The target is a DUF6036 domain-containing protein from Pseudomonadota, possibly represented here by a single domain.

Target sequence: MVLGVELKDLELSDSLGAGSAFEQAHGFYLDPVSPLLPTLPGNWEYRLVRVALAGGITAGFLDPNDAAVSKYARGEPRDREWIRAGLEAGLLSAPIIASRFRDTQFLDEAEDRGARRLLAEDQAWLERR

Starting minibinder: QKWLPRDEIPIILFDSETGKIIEAFHLKPREPPPVGDDEKKIEKFLNDASEEIRKRYRKYLKR

Predicted complex (target, then binder):
């Protein structure tokens, strides 16, 4: 019960998501994620940039390299696309991500090995460019 | 550098009083995030993004 608000109660994902009229008009979209905390490196909380919004809500901007660890752990095609775009734009650092893997308690060995394999694939991809 | 349609910044919303996570999502800003370590450009980008979140998200927040 970490999140006290159901996404359906907010109706934010449908009206604000990718491809929505909101995104077309404003260039932002909101893509709700699981309320359970994903796999993240140790000390991820200390790397947040925190901004107070309103109504007792604080926005934390997650360090992109910490987010990349979580996305490697999940490894879905959309995650892979996000990672490669960030690496190509210089917004992510493969050496930093690799270092953070060592500070991450993955769910199990399969998650750990899968994340490392995908990172190695992306590093090879970057070198070919 | 190209700006891809799904370039995104991961954001976590917290209850300010309890510190508990309320929601996590991705924000796609109108301008690409700055490349490099120029603190002024990074700060401006984060402020602009936060202002956009404040303006648009406010009417959907409970209170």
């Amino acid at each position: 019960m970490v999140l006290g608000v159901e996404l359906k109660d907010l109706e934010l994902s449908d009206s604000l998501g990718a491809g929505s009229a909101f995104e077309q008009a404003h260039g932002f979209y909101l893509d709700p994620v699981s309320p359970l905390l994903p796999t993240l490196p140790g000390n991820w909380e200390y790397r947040l940039v925190r901004v107070a919004l309103a109504g007792g809500i604080t926005a934390g901007f997650l360090d992109p390299n910490d987010a990349a660890v979580s996305k490697y752990a999940r490894g879905e095609p959309r995650d892979r696309e996000w990672i490669r775009a960030g690496l190509e734009a210089g917004l992510l650092s493969a050496p930093i991500i690799a270092s953070r893997f060592r500070d991450t308690q993955f769910l199990d060995e399969a998650e750990d090995r899968g994340a490392r394999r995908l990172l190695a694939e992306d590093q090879a991809w970057l070198e070919r460019r | 550098q190209k700006w891809l349609p799904r370039d995104e910044i991961p954001i976590i919303l917290f209850d300010s009083e309890t510190g508990k996570i309320i929601e996590a999502f991705h924000l796609k800003p109108r301008e690409p995030p700055p490349v490099g370590d120029d603190e002024k450009k990074i700060e401006k980008f984060l402020n602009d993004a936060s202002e956009e979140i404040r303006k648009r998200y406010r009417k959907y927040l409970k209170r």

All structures and effects on binding are computed rather than measured, and rest on a prediction model's assessment of the interface.

The first variant makes two swaps in the binder, I11L and H26N. I11, on the first strand, rests against target F61, while H26, on the second, only grazes target K71. The variant is predicted to bind better and becomes the template, the design on which further swaps are made. L11 still meets target F61, N26 forms a backbone hydrogen bond with target D31, and the pose shifts, bringing binder W3 and I9 onto target F61 and binder E8 into a salt bridge with target K71. Better strand pairing may contribute, although neither swap can be credited alone.

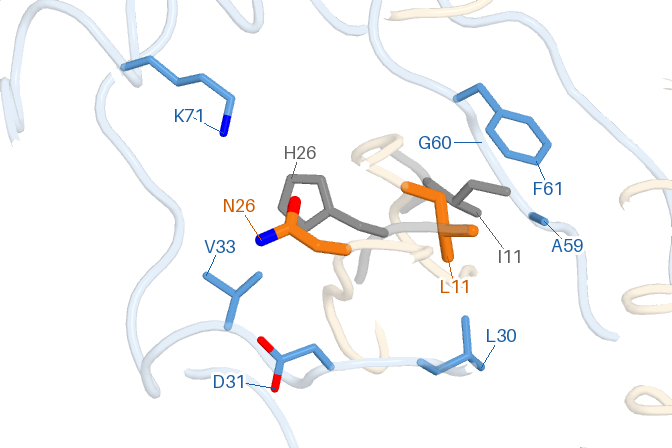
H26N and I11L near target D31, F61 and K71, with old side chains in gray, new ones in orange and target residues in blue. Throughout, dashed lines are the polar contacts of just the one model drawn; the description keeps to bonds found in a majority of the models.

L11E, L13K, E23H and K28M alter both binder strands. L11 and L13 touch target F61, I57 and A59; E23 contacts target K8 and the backbone of L10; and K28 pairs with target Y29 and forms a salt bridge with D31. Predicted affinity falls sharply. The variant cannot be placed reliably on the target, so its contacts are unknown. Putting charges at two hydrophobic contact positions is a plausible cause, since charged groups are costly to remove from water.

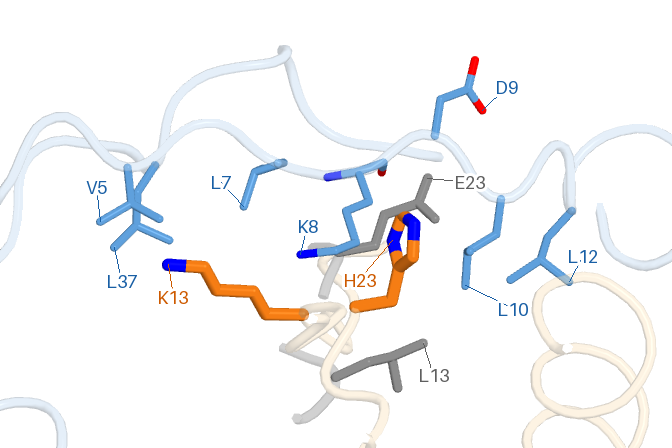
E23H and L13K, with the variant overlaid on the template's pose, near target K8, D9, L10 and L12.

K2Y puts an aromatic ring in the binder's N-terminal loop, where the lysine has no lasting contact with the target. The predicted effect is negative. Y2 settles on target V49 and F61, but binder W3 loses its own contact with F61, and binder F14 leaves target W44. The tyrosine may simply compete with its neighbor for a surface already in use.

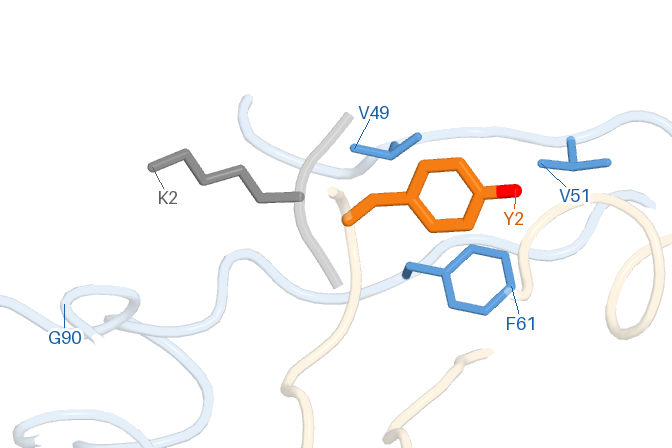
K2Y with target V49, V51 and F61.

I12V shortens a side chain on the binder's first strand that touches target L37, W44 and L62. This variant is predicted to bind more weakly. Valine preserves the backbone hydrogen bond to target G60 but loses those side-chain contacts. The extra carbon of isoleucine appears necessary to reach the hydrophobic cluster beside the paired strands.

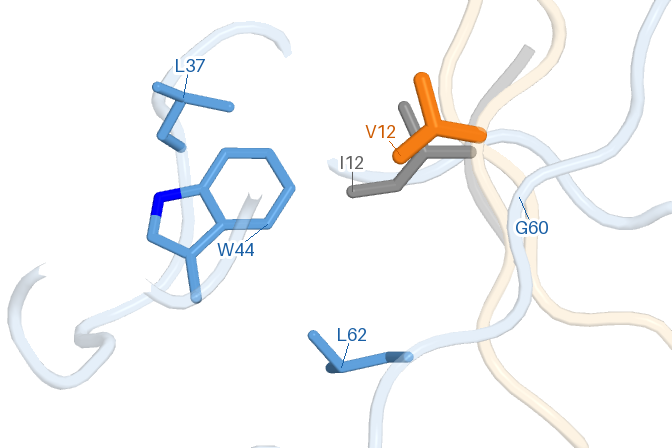
I12V among target L37, W44, G60 and L62.

The next variant combines Q1K, F25V, K28R and R56K. At the binder's terminus, Q1 touches target V49. On the second strand, F25 covers target L12, L30, D31 and P32, and K28 engages target Y29 and D31. In the helix, R56 meets target L12 and the backbone of E11. Predicted affinity rises, and all four swaps enter the template. K1 has no stable partner, V25 retains only target P32, R28 adds contact with target R78, and K56 adds target L10. These contacts do not reveal which swap helps, but they show that a favorable combination can include a side chain that touches less.

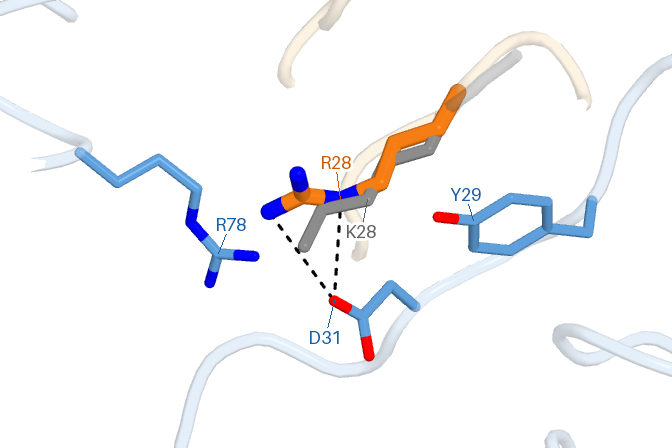
K28R beside target Y29, D31 and R78.

R28V and S50Y change the binder's second strand and helix. R28 holds the salt bridge to target D31, though it lies near the like charge of target R78; S50 touches target L53 and A54 and hydrogen-bonds to the latter's backbone. The pair is far inferior by the score. V28 keeps the backbone pairing with target Y29 but loses the salt bridge, while Y50 gives up the serine's contacts for target V51 and F61. Either lost polar interaction, or the bulk of tyrosine, could be responsible.

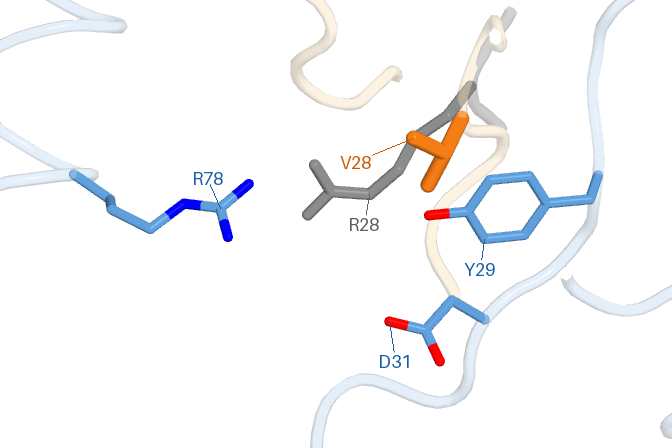
R28V with target Y29, D31 and R78.

R54K exchanges one positive side chain for another in the binder's helix, where arginine lies against target G55 and I57. Predicted affinity is essentially unchanged, and the template keeps R54. Lysine reaches only G55, which suggests that the contact with I57 is worth little at this position.

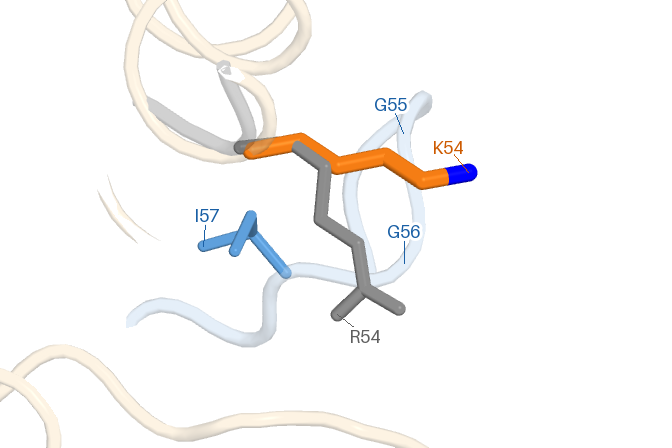
R54K next to target G55, G56 and I57.

L11F, I22V, N26Q and R54I are made together. Binder L11 touches target F61, I22 pairs with target K8 and leans on L10, N26 pairs with target D31, and R54 meets target G55 and I57. The predicted effect is strongly negative. F11, Q26 and I54 keep the same partners, but V22 is left with only glancing contacts, and binder E8 loses its hydrogen bond to target W82. A loosened second strand or an oversized ring at position 11 could explain the result; the variant does not separate them.

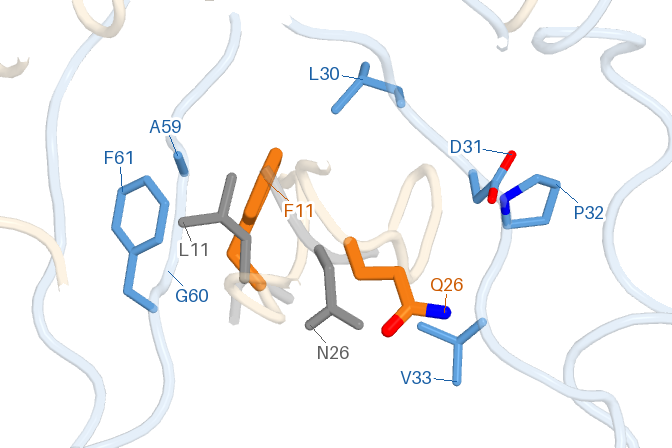
N26Q and L11F near target D31, P32 and F61.

L46I and A49M both lie in the binder's helix, where L46 contacts target L53 and F61, and A49 sits against target L16 and F22. The variant is predicted to bind much worse, and no dependable pose emerges. Methionine may be too long for the space alanine occupies, or the branch near isoleucine's backbone may disturb the helix, but there are no contacts to test either idea.

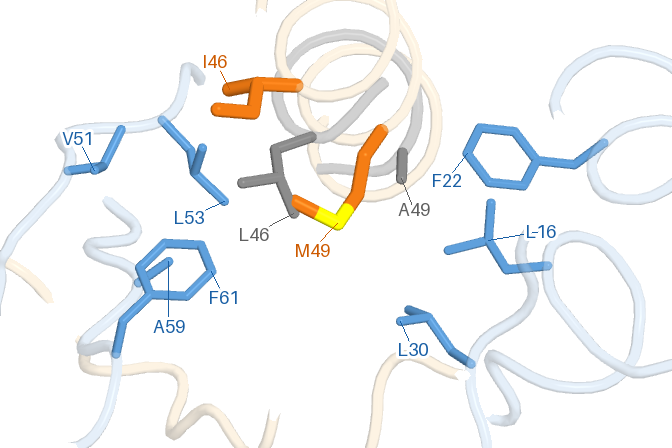
L46I and A49M with target L16, F22, L53 and F61.

P5I replaces a proline in the binder's N-terminal loop that touches target W82. The variant is predicted to bind more tightly and becomes the template. I5 keeps that contact, extends to target A85, G86, L91 and L92, and makes a backbone hydrogen bond to W82. Next door, binder R6 gains a salt bridge with target E81. Isoleucine probably fills a hydrophobic patch that proline only partly covers, and removing the proline ring may also let the loop settle more comfortably.

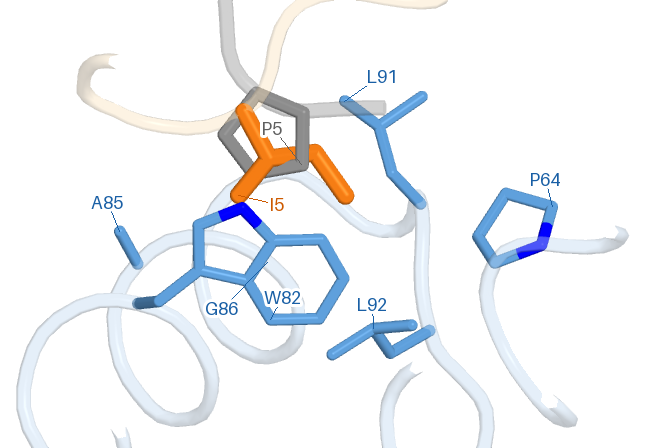
P5I among target W82, A85, G86, L91 and L92.

I53R introduces a charge into the binder's helix where isoleucine rests on target I57. Predicted affinity falls. Arginine still touches I57 and also reaches target L12, while binder I22 loses its hold on target K8 and L10. The likely difficulty is that a charged group suits these nonpolar neighbors poorly.

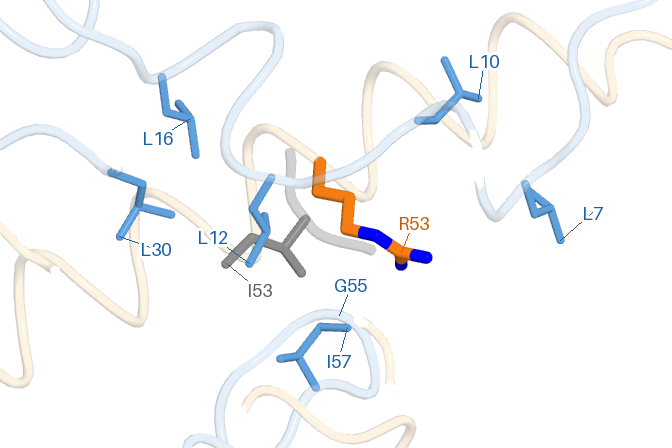
I53R near target L10, L12 and I57.

L11Y is a single swap on the binder's first strand, at the leucine facing target F61. By the score it is greatly inferior to the template. Tyrosine spreads over target L30, A59 and F61, yet binder K2 loses target L91, and binder R6 no longer lies against target E81 and W82. The bulky, polar-tipped ring may disturb the seating of the binder. Together with the variant containing L11F, this suggests a preference for a moderate aliphatic side chain here.

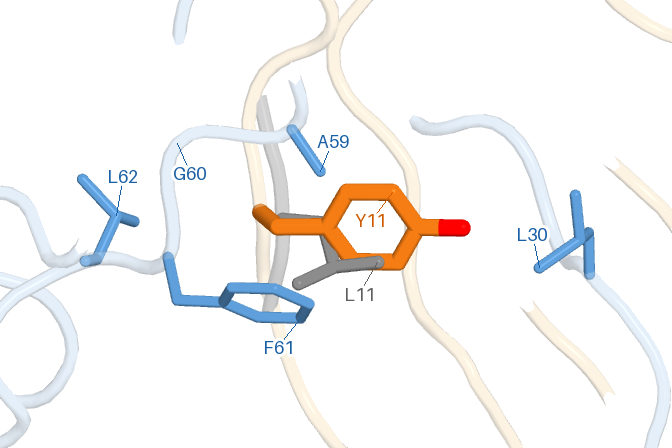
L11Y beside target L30, A59 and F61.

S16T and F45V pair a loop swap with a helix swap. Binder S16 hydrogen-bonds to target G56, I57 and T58, and binder F45 contacts target F22, H26, F28, Y29 and L30. The predicted effect is about neutral, so neither is retained. T16 reproduces the serine's hydrogen bonds, as its hydroxyl allows, while V45 reaches only target H26 and F28. Both swaps may be tolerated, or their effects may cancel.

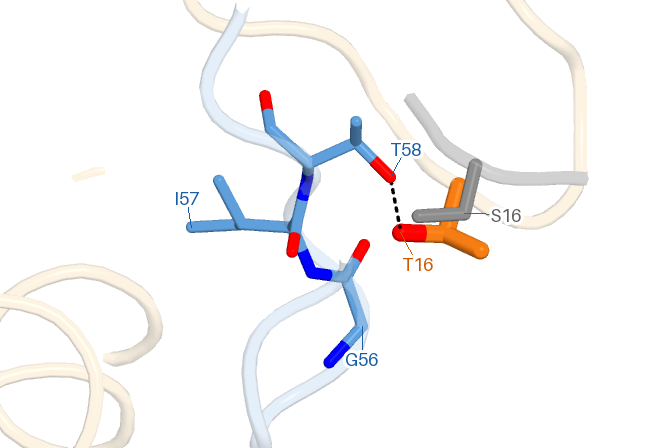
S16T with target G56, I57 and T58.

F45V is then made alone, removing the binder's ring from that same largely aromatic target patch. Predicted affinity again holds about level, and F45 stays in the template. Valine touches only target F28, while binder V25 gains target L30 and binder E43 gains target V51. The ring's broad contact seems dispensable, or is compensated elsewhere. The comparison also implies that S16T has little effect.

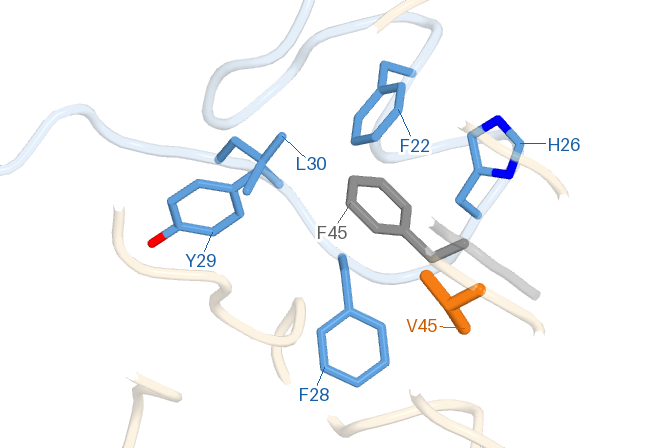
F45V among target F22, H26, F28, Y29 and L30.

V25L enlarges a residue on the binder's second strand that touches target P32. The variant is predicted to bind worse. Leucine adds target L12 and L30, but binder K2 loses target L91, and binder R6 and E8 lose packing against target W82. Valine's preference for strands, or its compact shape, may seat the binder better. That would agree with the earlier gain from the combination containing F25V.

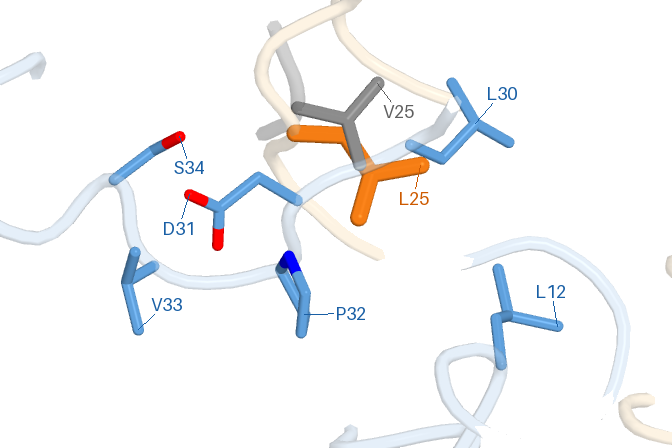
V25L near target L12, L30 and P32.

L13F and L46W replace two binder leucines with aromatic residues. L13, on the first strand, touches target A59, and L46, in the helix, touches target L53 and F61. A large fall in predicted affinity follows. F13 adds target L30, L53 and I57, and W46 keeps the same partners, but binder I5 loses its hydrogen bond to target W82 and its contact with A85. Added bulk at either position may shift the binder at the expense of its N-terminal loop.

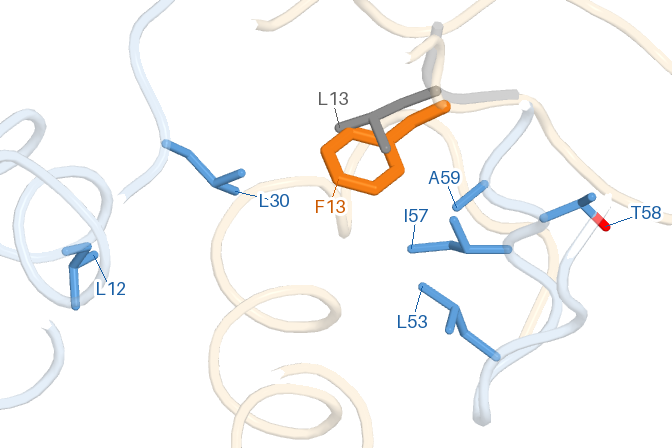
L13F with target L30, L53, I57 and A59.

E8D, D15N, R30A and F45Y are scattered across the binder. In the loops, E8 engages target K71 and W82, and R30 meets target E23 and G27. D15, on the first strand, just brushes target G56, and F45 occupies the target's aromatic patch. The variant is predicted to bind far more weakly. D8 keeps the salt bridge and backbone hydrogen bond but no longer rests on W82, and Y45 touches only target H26 and F28. N15 and A30 retain the earlier contacts. Since valine at 45 also sheds contacts without a clear penalty, the shorter acid at 8 or the tyrosine's hydroxyl may matter more, but the cause is unresolved.

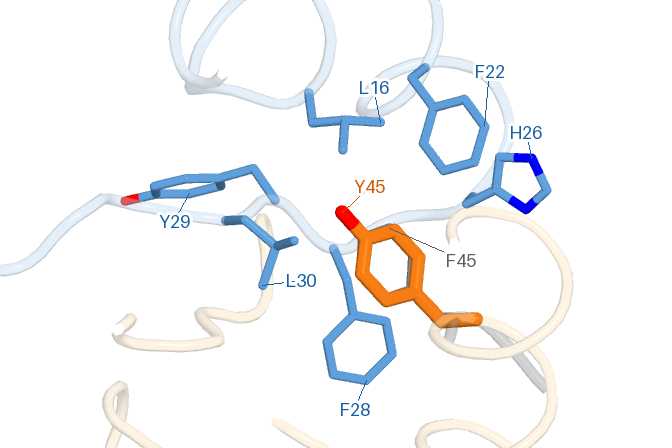
F45Y beside target F22, H26, F28 and L30.

E23R reverses a charge on the binder's second strand, where glutamate touches target L10, hydrogen-bonds to its backbone and lies near the negative target D9. The variant is about equal by the score and is not adopted. Arginine keeps the hydrogen bond and removes the like-charge pairing, but its packing on L10 is gone, and binder I22 loses target K8 and L10. Any electrostatic relief may be small or offset by these losses.

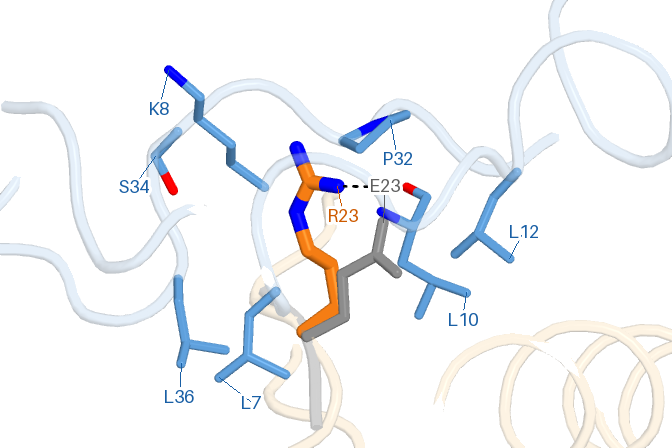
E23R near target K8, L10 and L12.

The best design is the template established by P5I, which also carries Q1K, I11L, F25V, H26N, K28R and R56K. It is predicted to bind far better than the starting minibinder, and its interface is modelled with confidence.

Final sequence: KKWLIRDEIPLILFDSETGKIIEAVNLRPREPPPVGDDEKKIEKFLNDASEEIRKKYRKYLKR

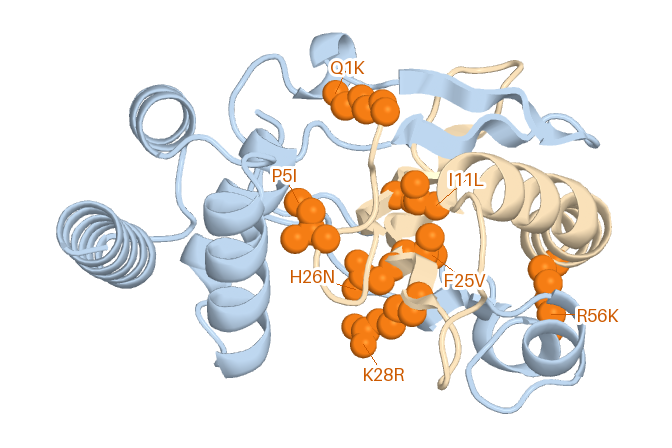
The whole final complex, with the target in pale blue, the binder in pale orange and side chains that differ from the start as orange spheres.

Against this target, the predictions favor a binder whose strands make backbone hydrogen bonds along two stretches: binder positions 10 to 16 with target G56 to L62, and positions 24 to 30 with target G27 to V33. Aliphatic side chains of the appropriate size support this frame. The clearest evidence, from single swaps, favors binder isoleucine at 5 for the target patch around W82 and L91, isoleucine at 12 for target W44 and L62, leucine at 11 against target F61, valine at 25 against target P32, and isoleucine at 53 against target I57. Combined swaps suggest, less firmly, keeping a positive residue at 28 for target D31, glutamate at 8 for target K71 and W82, leucines at 13 and 46, and small residues at 49 and 50. Binder positions 16, 23, 45 and 54 allow some variation.

The predictions disfavor charges at hydrophobic contacts, a shorter side chain at 12, and aromatic bulk at 2 or 11. Larger side chains repeatedly gain local contacts while the binder's N-terminal loop loses its own, so the favored residue is one that fills its site and leaves the rest of the interface seated.